User: Which surface of the YbhB/YbcL family Raf kinase inhibitor-like protein does this antibody Fv cover?

Target: MPSQYTCDGENISPPLEISGAPEETESFALIVDDPDAPGGVWDHWLAWNIPEDTAVIEEGVAPPGKAGTNSFGKTSYGGPCPPSGTHRYFFKLYALDSKLDIHSESPKNVLEGAMKGHILEQAKLVGLYRRSN

Starting design: VH: DVQLQESGPSLVKPSQTLSLTCSVTGDSISNDQKSWIRKFPGNRLEYMGYVINGDYTYYNPSLKSRISITRDTSKNQYYLDLNSVTTEDTATYYCANMQRGYWGQGTLVTVSA VL: DIVLTQSPATLSVTPGNSVSLSCRASQSISDDLHWYQQKSHESPRLLIKYASKRVSGIPSRFRGRGRGTRFRLSINSVETEDFGMYFCQQSDRFPLTFGGGTKLEIK

Predicted structure:
């Protein structure tokens, strides 16, 4: 991943393009996490109720819809900042057959619980990052 | 397909704890959001809260520390506890899956000395 | 909290006539407004999701419209089975809130 999307740069969200969603899609959900973190999976970005007609989430722009609380205690994107080694950052996008009725700022387990039984399709991108020092 | 059924006492004395059970059939509650709603005399509805995956909860601030919603996935049941009840808590109580629009038949609970 | 105001409180109608029920939100809730019917001694029945999307099995005489703060439920050619309470519910913000209801009664 370019450093501008990490703690070593501007720490802004990367651009994302959405295509190929099923016709039944009513919303999207986005989960960005790092399974390689020392204490377990670290959540970087959580969003849901992204409108079904969304084609692009612009660089540095919050997704339309609702935001969840990541492992930094924030609802905004938190960029890669691995303490050591190269970590994998999974960008997981879900096409859902409904909007989700959960409270704003919910953590990942609440979001994942609400998605059960509503997932039409999912896609995954993996970013790699290692700090130079 | 999915059925929700409330059960519990129909009469509770003031200052006691109101405890209700929702039994779910035709669906698993292990990773699904389950809500409690009540309808007061005069048809006013109030959303009480939910429980979901990892036993994470949301409670209506109007109920503050009086409410507890829990679940037992092995029995496919979830529960409402409402502490320190008064006559103003007299209502018909529903369990529901708000996301899918499934409601139980409701159970009337009267709070009376 | 989002306050939903329903009007009228009571509608008297002869079967065969059409009616329109109002729900106004205290703030914009986009299309996150749902309509329920509740008959005496029954659980609420979801009719319309997201302002205008009829739930499977709901007769086409029920139609919802609106967005933002103003919403309507229309019932064309009311049938005797349609009498009862109707309420709106919003899902834009927690706590979820309900309107005070409109009673649809004969005559």
């Amino acid at each position: 991943m370019p450093s501008q999307y990490t703690c070593d740069g501007e720490n802004i969200s990367p651009p994302l393009e959405i295509s190929g969603a099923p016709e039944e899609t009513e919303s999207f959900a986005l989960i960005v996490d790092d399974p390689d973190a020392p204490g377990g999976v670290w959540d970087h970005w959580l969003a849901w109720n992204i409108p079904e007609d969304t084609a692009v989430i612009e660089e540095g722009v919050a997704p339309p819809g609702k935001a969840g609380t990541n492992s930094f205690g924030k609802t905004s994107y938190g960029g890669p900042c691995p303490p050591s080694g190269t970590h994998r950052y999974f960008f997981k996008l879900y096409a859902l057959d409904s909007k989700l009725d959960i409270h704003s700022e919910s953590p990942k387990n609440v979001l994942e619980g609400a998605m059960k039984g509503h997932i039409l399709e999912q896609a995954k991108l993996v970013g790699l990052y290692r700090r130079s020092n | 397909d999915v059925q929700l059924q409330e059960s519990g006492p129909s009469l509770v004395k003031p200052s006691q704890t109101l405890s209700l059970t929702c039994s779910v059939t035709g669906d698993s509650i292990s990773n699904d959001q389950k809500s409690w709603i009540r309808k007061f005399p005069g048809n006013r509805l109030e959303y009480m809260g939910y429980v979901i995956n990892g036993d994470y909860t949301y409670y209506n601030p109007s109920l503050k520390s009086r409410i507890s919603i829990t679940r037992d996935t092995s029995k496919n049941q979830y529960y409402l506890d409402l502490n320190s009840v008064t006559t103003e808590d007299t209502a018909t109580y529903y369990c529901a899956n708000m996301q899918r629009g499934y409601w139980g038949q409701g159970t009337l609970v009267t709070v009376s000395a | 909290d989002i306050v939903l105001t329903q009007s009228p409180a009571t509608l008297s109608v002869t079967p065969g006539n059409s009616v329109s029920l109002s729900c106004r939100a205290s703030q914009s809730i986009s299309d996150d407004l749902h309509w329920y019917q509740q008959k005496s001694h029954e659980s609420p029945r979801l009719l319309i999701k997201y302002a205008s999307k009829r739930v499977s099995g709901i007769p086409s005489r029920f139609r919802g419209r609106g967005r933002g703060t103003r919403f309507r439920l229309s019932i064309n050619s009311v049938e005797t089975e349609d009498f009862g309470m109707y309420f709106c519910q919003q899902s834009d913000r927690f706590p979820l809130t309900f309107g005070g209801g409109t009673k649809l009664e004969i005559k």

Reply: Mainly the loop from Lys99 to Pro107 and the following helix, plus Glu26, Lys66 and His118. H: and L: mark the antibody's heavy and light chains, and unprefixed residues are the target's. Numbering is sequential along each chain. All structures here are models, and all binding effects are predicted from them, not measured.

User: L:Tyr50 lies against Lys99 and hydrogen-bonds to its backbone, while L:Phe94 rests on Asp101, Ile102 and His103. Is L:p.Tyr50Lys + L:p.Phe94Tyr enhancing, neutral or detrimental for predicted affinity?

Reply: Strongly detrimental. No reliable binding pose emerges. The new lysine may repel Lys99, or the added hydroxyl may crowd the loop. The starting design remains the parent, the best so far.

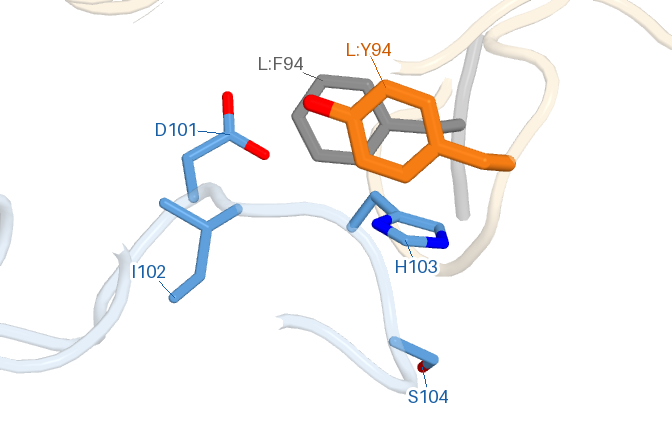
L:p.Phe94Tyr beside Asp101 to Ser104, with the old side chain gray, the new orange and target residues blue. Throughout, dashed lines are the polar contacts of just the one model drawn; some don't hold up in repeat predictions, and the text doesn't count them.

User: H:Asp32 grazes Gly113, and L:Arg93 has no lasting contact. Does H:p.Asp32Lys + L:p.Arg93Asp retain less predicted affinity than the parent?

Reply: Yes, far less. The design has no dependable placement, so contacts cannot show which charge reversal matters.

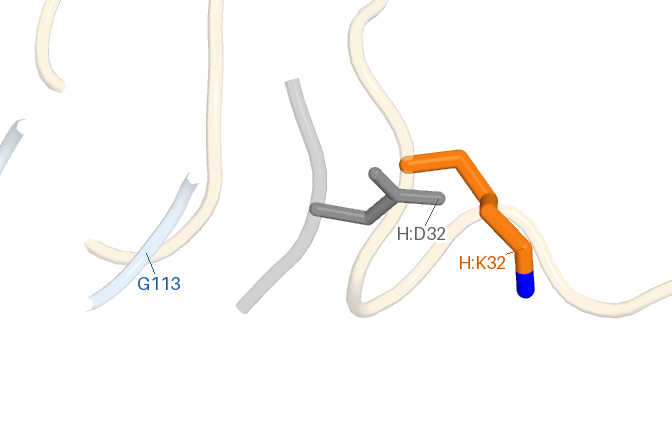
H:p.Asp32Lys near Gly113.

User: H:p.Asp32Leu + L:p.Phe94Asn replaces that aspartate near Gly113 and the ring covering Asp101 to His103. Is predicted binding better, worse or the same?

Reply: Worse, and the pose is uncertain. A small, polar asparagine probably cannot replace the ring's broad packing, though the leucine may contribute.

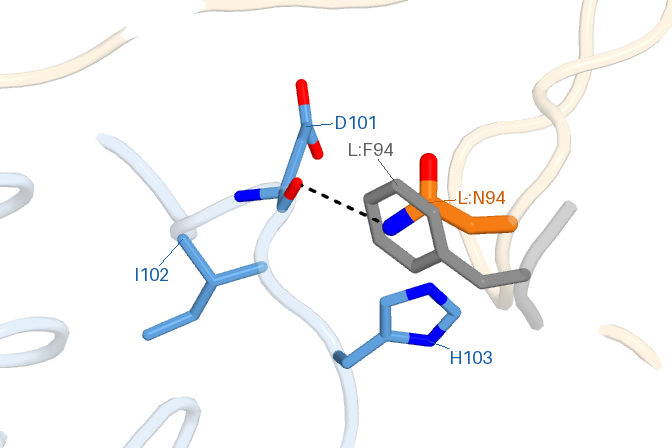
L:p.Phe94Asn beside Asp101, Ile102 and His103.

User: Neither L:Arg93 nor L:Leu96, both in CDR-L3, steadily touches the target. How do you classify L:p.Arg93Asp + L:p.Leu96Lys?

Reply: As enhancing predicted affinity, so it becomes the parent. L:Asp93 hydrogen-bonds to Ser104, and L:Lys96 forms a salt bridge with Asp101. H:Tyr56 trades His103 for Asn109, and H:Asn53 loosens from Gly113. Giving two idle positions polar partners likely helps.

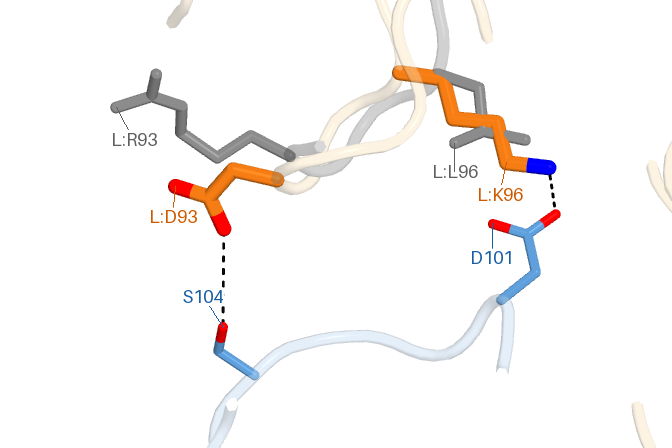
L:p.Arg93Asp + L:p.Leu96Lys with Asp101 and Ser104.

User: H:Asn31 leans on Lys116, while H:Tyr50 packs against Ile102 and hydrogen-bonds to the backbone and side chain of His103. Is H:p.Asn31Tyr + H:p.Tyr50Leu expected to hold less affinity than the parent?

Reply: Yes, much less, with no trustworthy pose. Leucine lacks tyrosine's reach and hydroxyl, a plausible cause, although the added bulk at H:31 could also interfere.

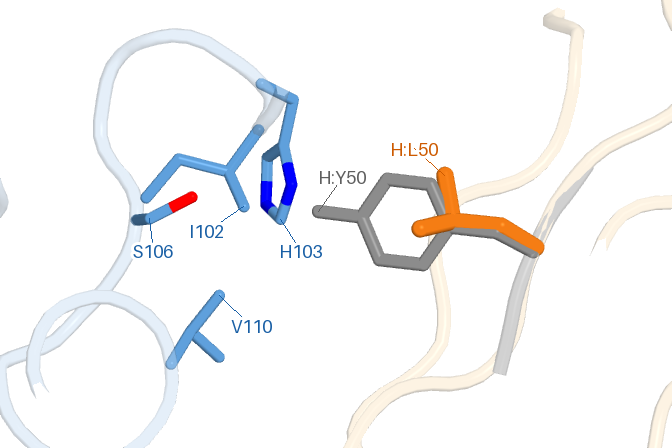
H:p.Tyr50Leu overlaid on the parent's pose, near Ile102, His103 and Val110.

User: In CDR-H2, H:Ile52 contacts Val110 and Ala114, and H:Asn53 brushes Gly113. Is H:p.Ile52Met + H:p.Asn53Val better, worse or the same?

Reply: Better in predicted binding, and both mutations carry forward. H:Met52 spans Ile102 and Val110, while H:Val53 only skims the helix. H:Tyr56 gains packing with Pro107, though H:Tyr50 leaves Ile102 and L:Asp92 loses its Lys66 salt bridge. Flexible methionine may suit the hydrophobic patch between loop and helix, but its effect is not isolated.

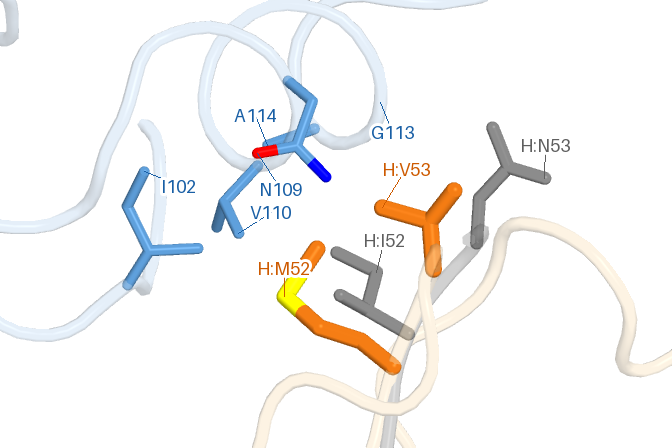
H:p.Ile52Met + H:p.Asn53Val with Ile102, Asn109, Val110, Gly113 and Ala114.

User: H:Tyr50 still bonds to the His103 backbone, and L:Phe94 covers Asp101 to His103. Classify the effect of H:p.Tyr50Asp + L:p.Phe94Leu.

Reply: Highly detrimental to predicted affinity. No convincing pose appears. Two rings leave the same loop, and the new carboxylate may be unwelcome near Asp101.

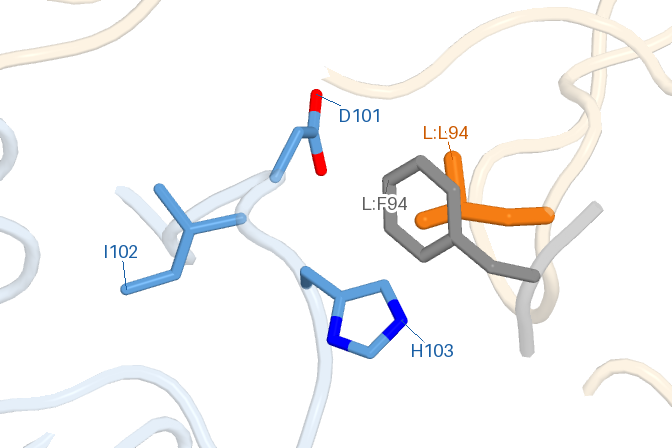
L:p.Phe94Leu beside Asp101, Ile102 and His103.

User: H:Val53 skims Asn109, Val110 and Gly113, and L:Ser91 just reaches Asp101. Does H:p.Val53Pro + L:p.Ser91Asp retain less computed affinity?

Reply: Yes, far less. H:Pro53 settles against Gly113 and Lys116, but H:Tyr50 loses its bond to the His103 backbone. L:Asp91 sits near Asp101, so like charges may add a penalty.

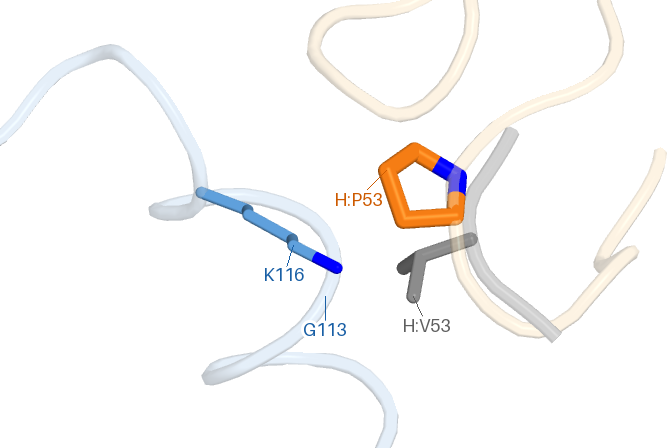
H:p.Val53Pro near Gly113 and Lys116, with the parent overlaid on the new pose.

User: H:Gly54 hardly meets Asn109, and L:Asp92 hydrogen-bonds through its backbone to Lys66. Is H:p.Gly54Glu + L:p.Asp92Asn better, worse or the same?

Reply: It is predicted to bind better and becomes the parent. H:Glu54 packs against Asn109 and hydrogen-bonds to it, while L:Asn92 keeps the backbone bond. The gain plausibly comes from placing a side chain where glycine offers none, though either mutation could contribute.

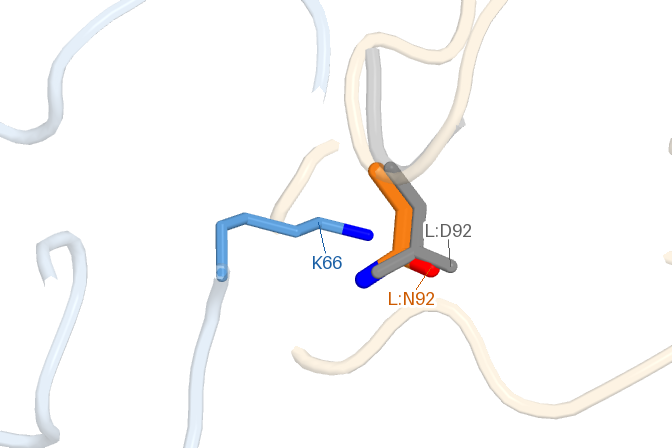
L:p.Asp92Asn beside Lys66.

User: In this parent, H:Asp32 has no stable contact, and L:Asp93 forms a salt bridge with Lys66. Is H:p.Asp32Phe + L:p.Asp93Thr enhancing, neutral or detrimental?

Reply: Severely detrimental to modelled binding. Neither new residue finds a steady partner, and H:Met52 slips off Ile102. Giving up a charge pair for nothing probably accounts for part of the loss.

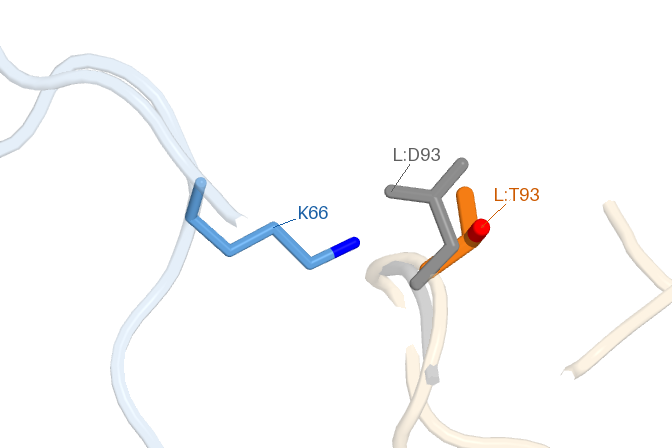
L:p.Asp93Thr beside Lys66.

User: Next to the unengaged H:Asp32 in CDR-H1, H:Gln33 hydrogen-bonds to the Asp101 backbone. Does H:p.Asp32Lys + H:p.Gln33Pro retain less predicted affinity than the parent?

Reply: No, it holds more, and both mutations are kept. H:Lys32 hydrogen-bonds to the backbones of Gly113, Ala114 and Lys116 and rests on Ala114. H:Pro33 lightly touches Asp101 and Ile102, and H:Tyr50 regains Ile102. Lysine suits the exposed carbonyls at a helix's end. Since it also appears in an earlier, much poorer design, it probably needs the right surroundings, perhaps a loop shaped by proline.

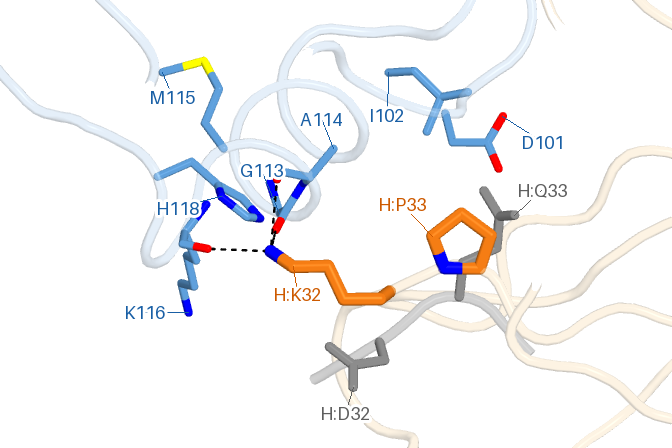
H:p.Asp32Lys + H:p.Gln33Pro with Asp101, Ile102, Gly113, Ala114 and Lys116.

User: H:Tyr58 lies against His103, and L:Tyr50 against Lys99. Is H:p.Tyr58Pro + L:p.Tyr50Phe expected to bind better, worse or the same?

Reply: Far worse. The pose shifts: L:Phe50 contacts Lys99 and Asp101, but H:Pro58 scarcely reaches His103, and H:Lys32 releases Gly113 and Ala114. New contacts elsewhere, including a salt bridge from L:Asp32 to Lys66, apparently cannot compensate. Proline may distort the backbone here as well as removing an aromatic contact.

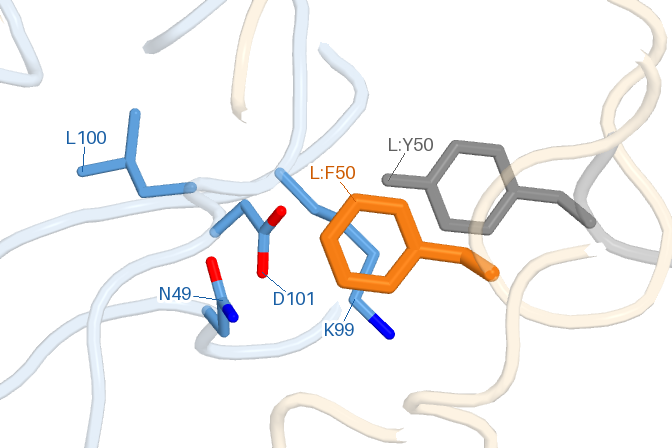
L:p.Tyr50Phe near Asn49, Lys99, Leu100 and Asp101.

User: H:Pro33 grazes Asp101 and Ile102, while L:Phe94 covers both and His103. How does H:p.Pro33Ser + L:p.Phe94Lys classify?

Reply: As strongly detrimental to predicted affinity. H:Ser33 makes no lasting contact. L:Lys94 keeps His103 and pairs with Glu105, but abandons Asp101 and Ile102. H:Lys32 again loses Gly113 and Ala114, although H:Asn31 gains packing nearby. The new salt bridge seems a poor trade for these losses.

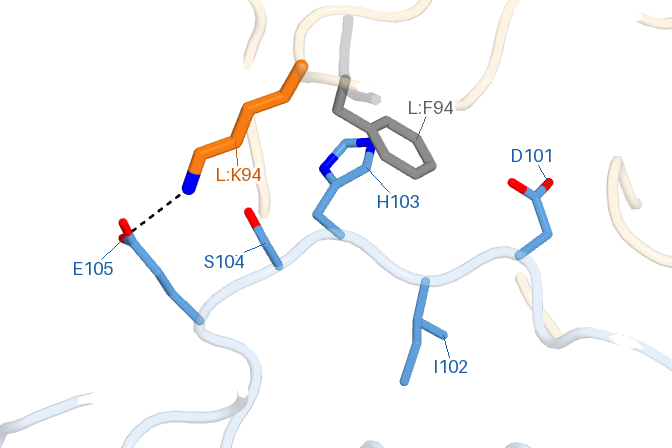
L:p.Phe94Lys beside the loop from Asp101 to Glu105.

User: H:p.Pro33Gln + L:p.Phe94Leu changes the same two residues facing Asp101 to His103. Does it retain less computed affinity?

Reply: Yes, much less. H:Gln33 only brushes Asp101, and L:Leu94 keeps Ile102 and His103 but not Asp101. Despite some gains elsewhere, H:Lys32 lets go of Gly113 and Ala114. That fits proline positioning the lysine, but both designs replacing it also remove L:Phe94, so the causes remain entangled.

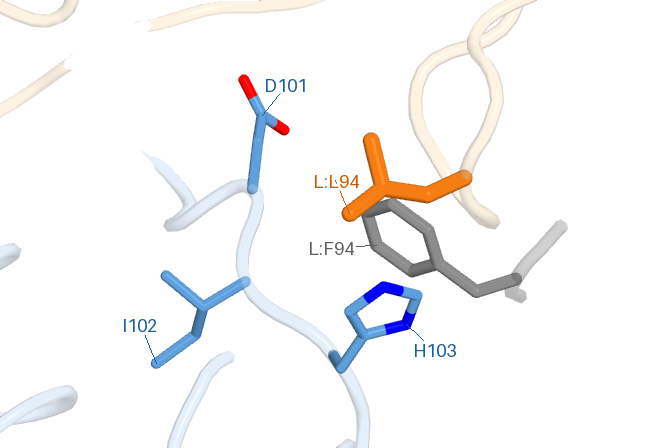
L:p.Phe94Leu with Asp101, Ile102 and His103.

User: Which design is best overall?

Reply: The one carrying H:p.Asp32Lys + H:p.Gln33Pro + H:p.Ile52Met + H:p.Asn53Val + H:p.Gly54Glu + L:p.Asp92Asn + L:p.Arg93Asp + L:p.Leu96Lys. It is predicted to bind far better than the starting design, with a confidently modelled interface.

Final design: VH: DVQLQESGPSLVKPSQTLSLTCSVTGDSISNKPKSWIRKFPGNRLEYMGYVMVEDYTYYNPSLKSRISITRDTSKNQYYLDLNSVTTEDTATYYCANMQRGYWGQGTLVTVSA VL: DIVLTQSPATLSVTPGNSVSLSCRASQSISDDLHWYQQKSHESPRLLIKYASKRVSGIPSRFRGRGRGTRFRLSINSVETEDFGMYFCQQSNDFPKTFGGGTKLEIK

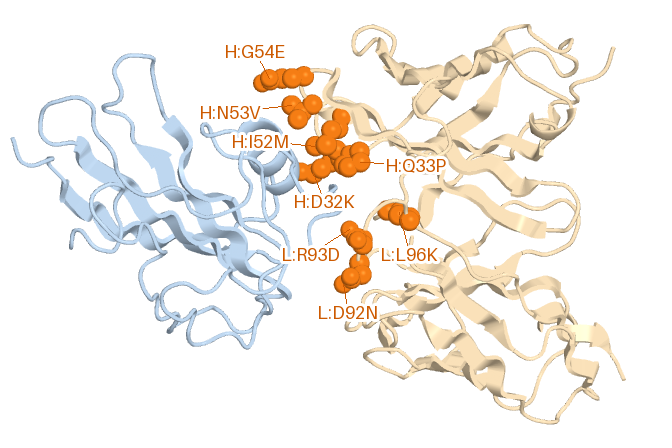
The final complex, with the target pale blue, the binder pale orange and side chains that differ from the start as orange spheres.

User: What does this target want from a binder?

Reply: The predictions favor aromatic residues around the Asp101 to His103 loop: H:Tyr50, H:Tyr56, H:Tyr58 and L:Phe94. Along the helix, they favor a flexible hydrophobic side chain at H:52 bridging Ile102 and Val110, a hydrogen-bonding partner for Asn109 at H:54, and H:Lys32, accompanied by H:Pro33, reaching the backbone at the helix's end.

Complementary charges surround this core. L:Lys96 meets Asp101, L:Asp93 meets Lys66, L:Lys53 meets Glu26, and L:Asp31 and L:Asp32 meet Lys99, with L:Tyr50 packed alongside.

Because the mutations come in pairs, lessons about single positions are inferences. With that limit, the predictions argue against adding negative charge near Asp101 or positive charge near Lys99, dropping the Lys66 salt bridge without compensation, or replacing the central rings. Every design that alters H:Tyr50 or L:Phe94 is predicted to bind less well than its parent.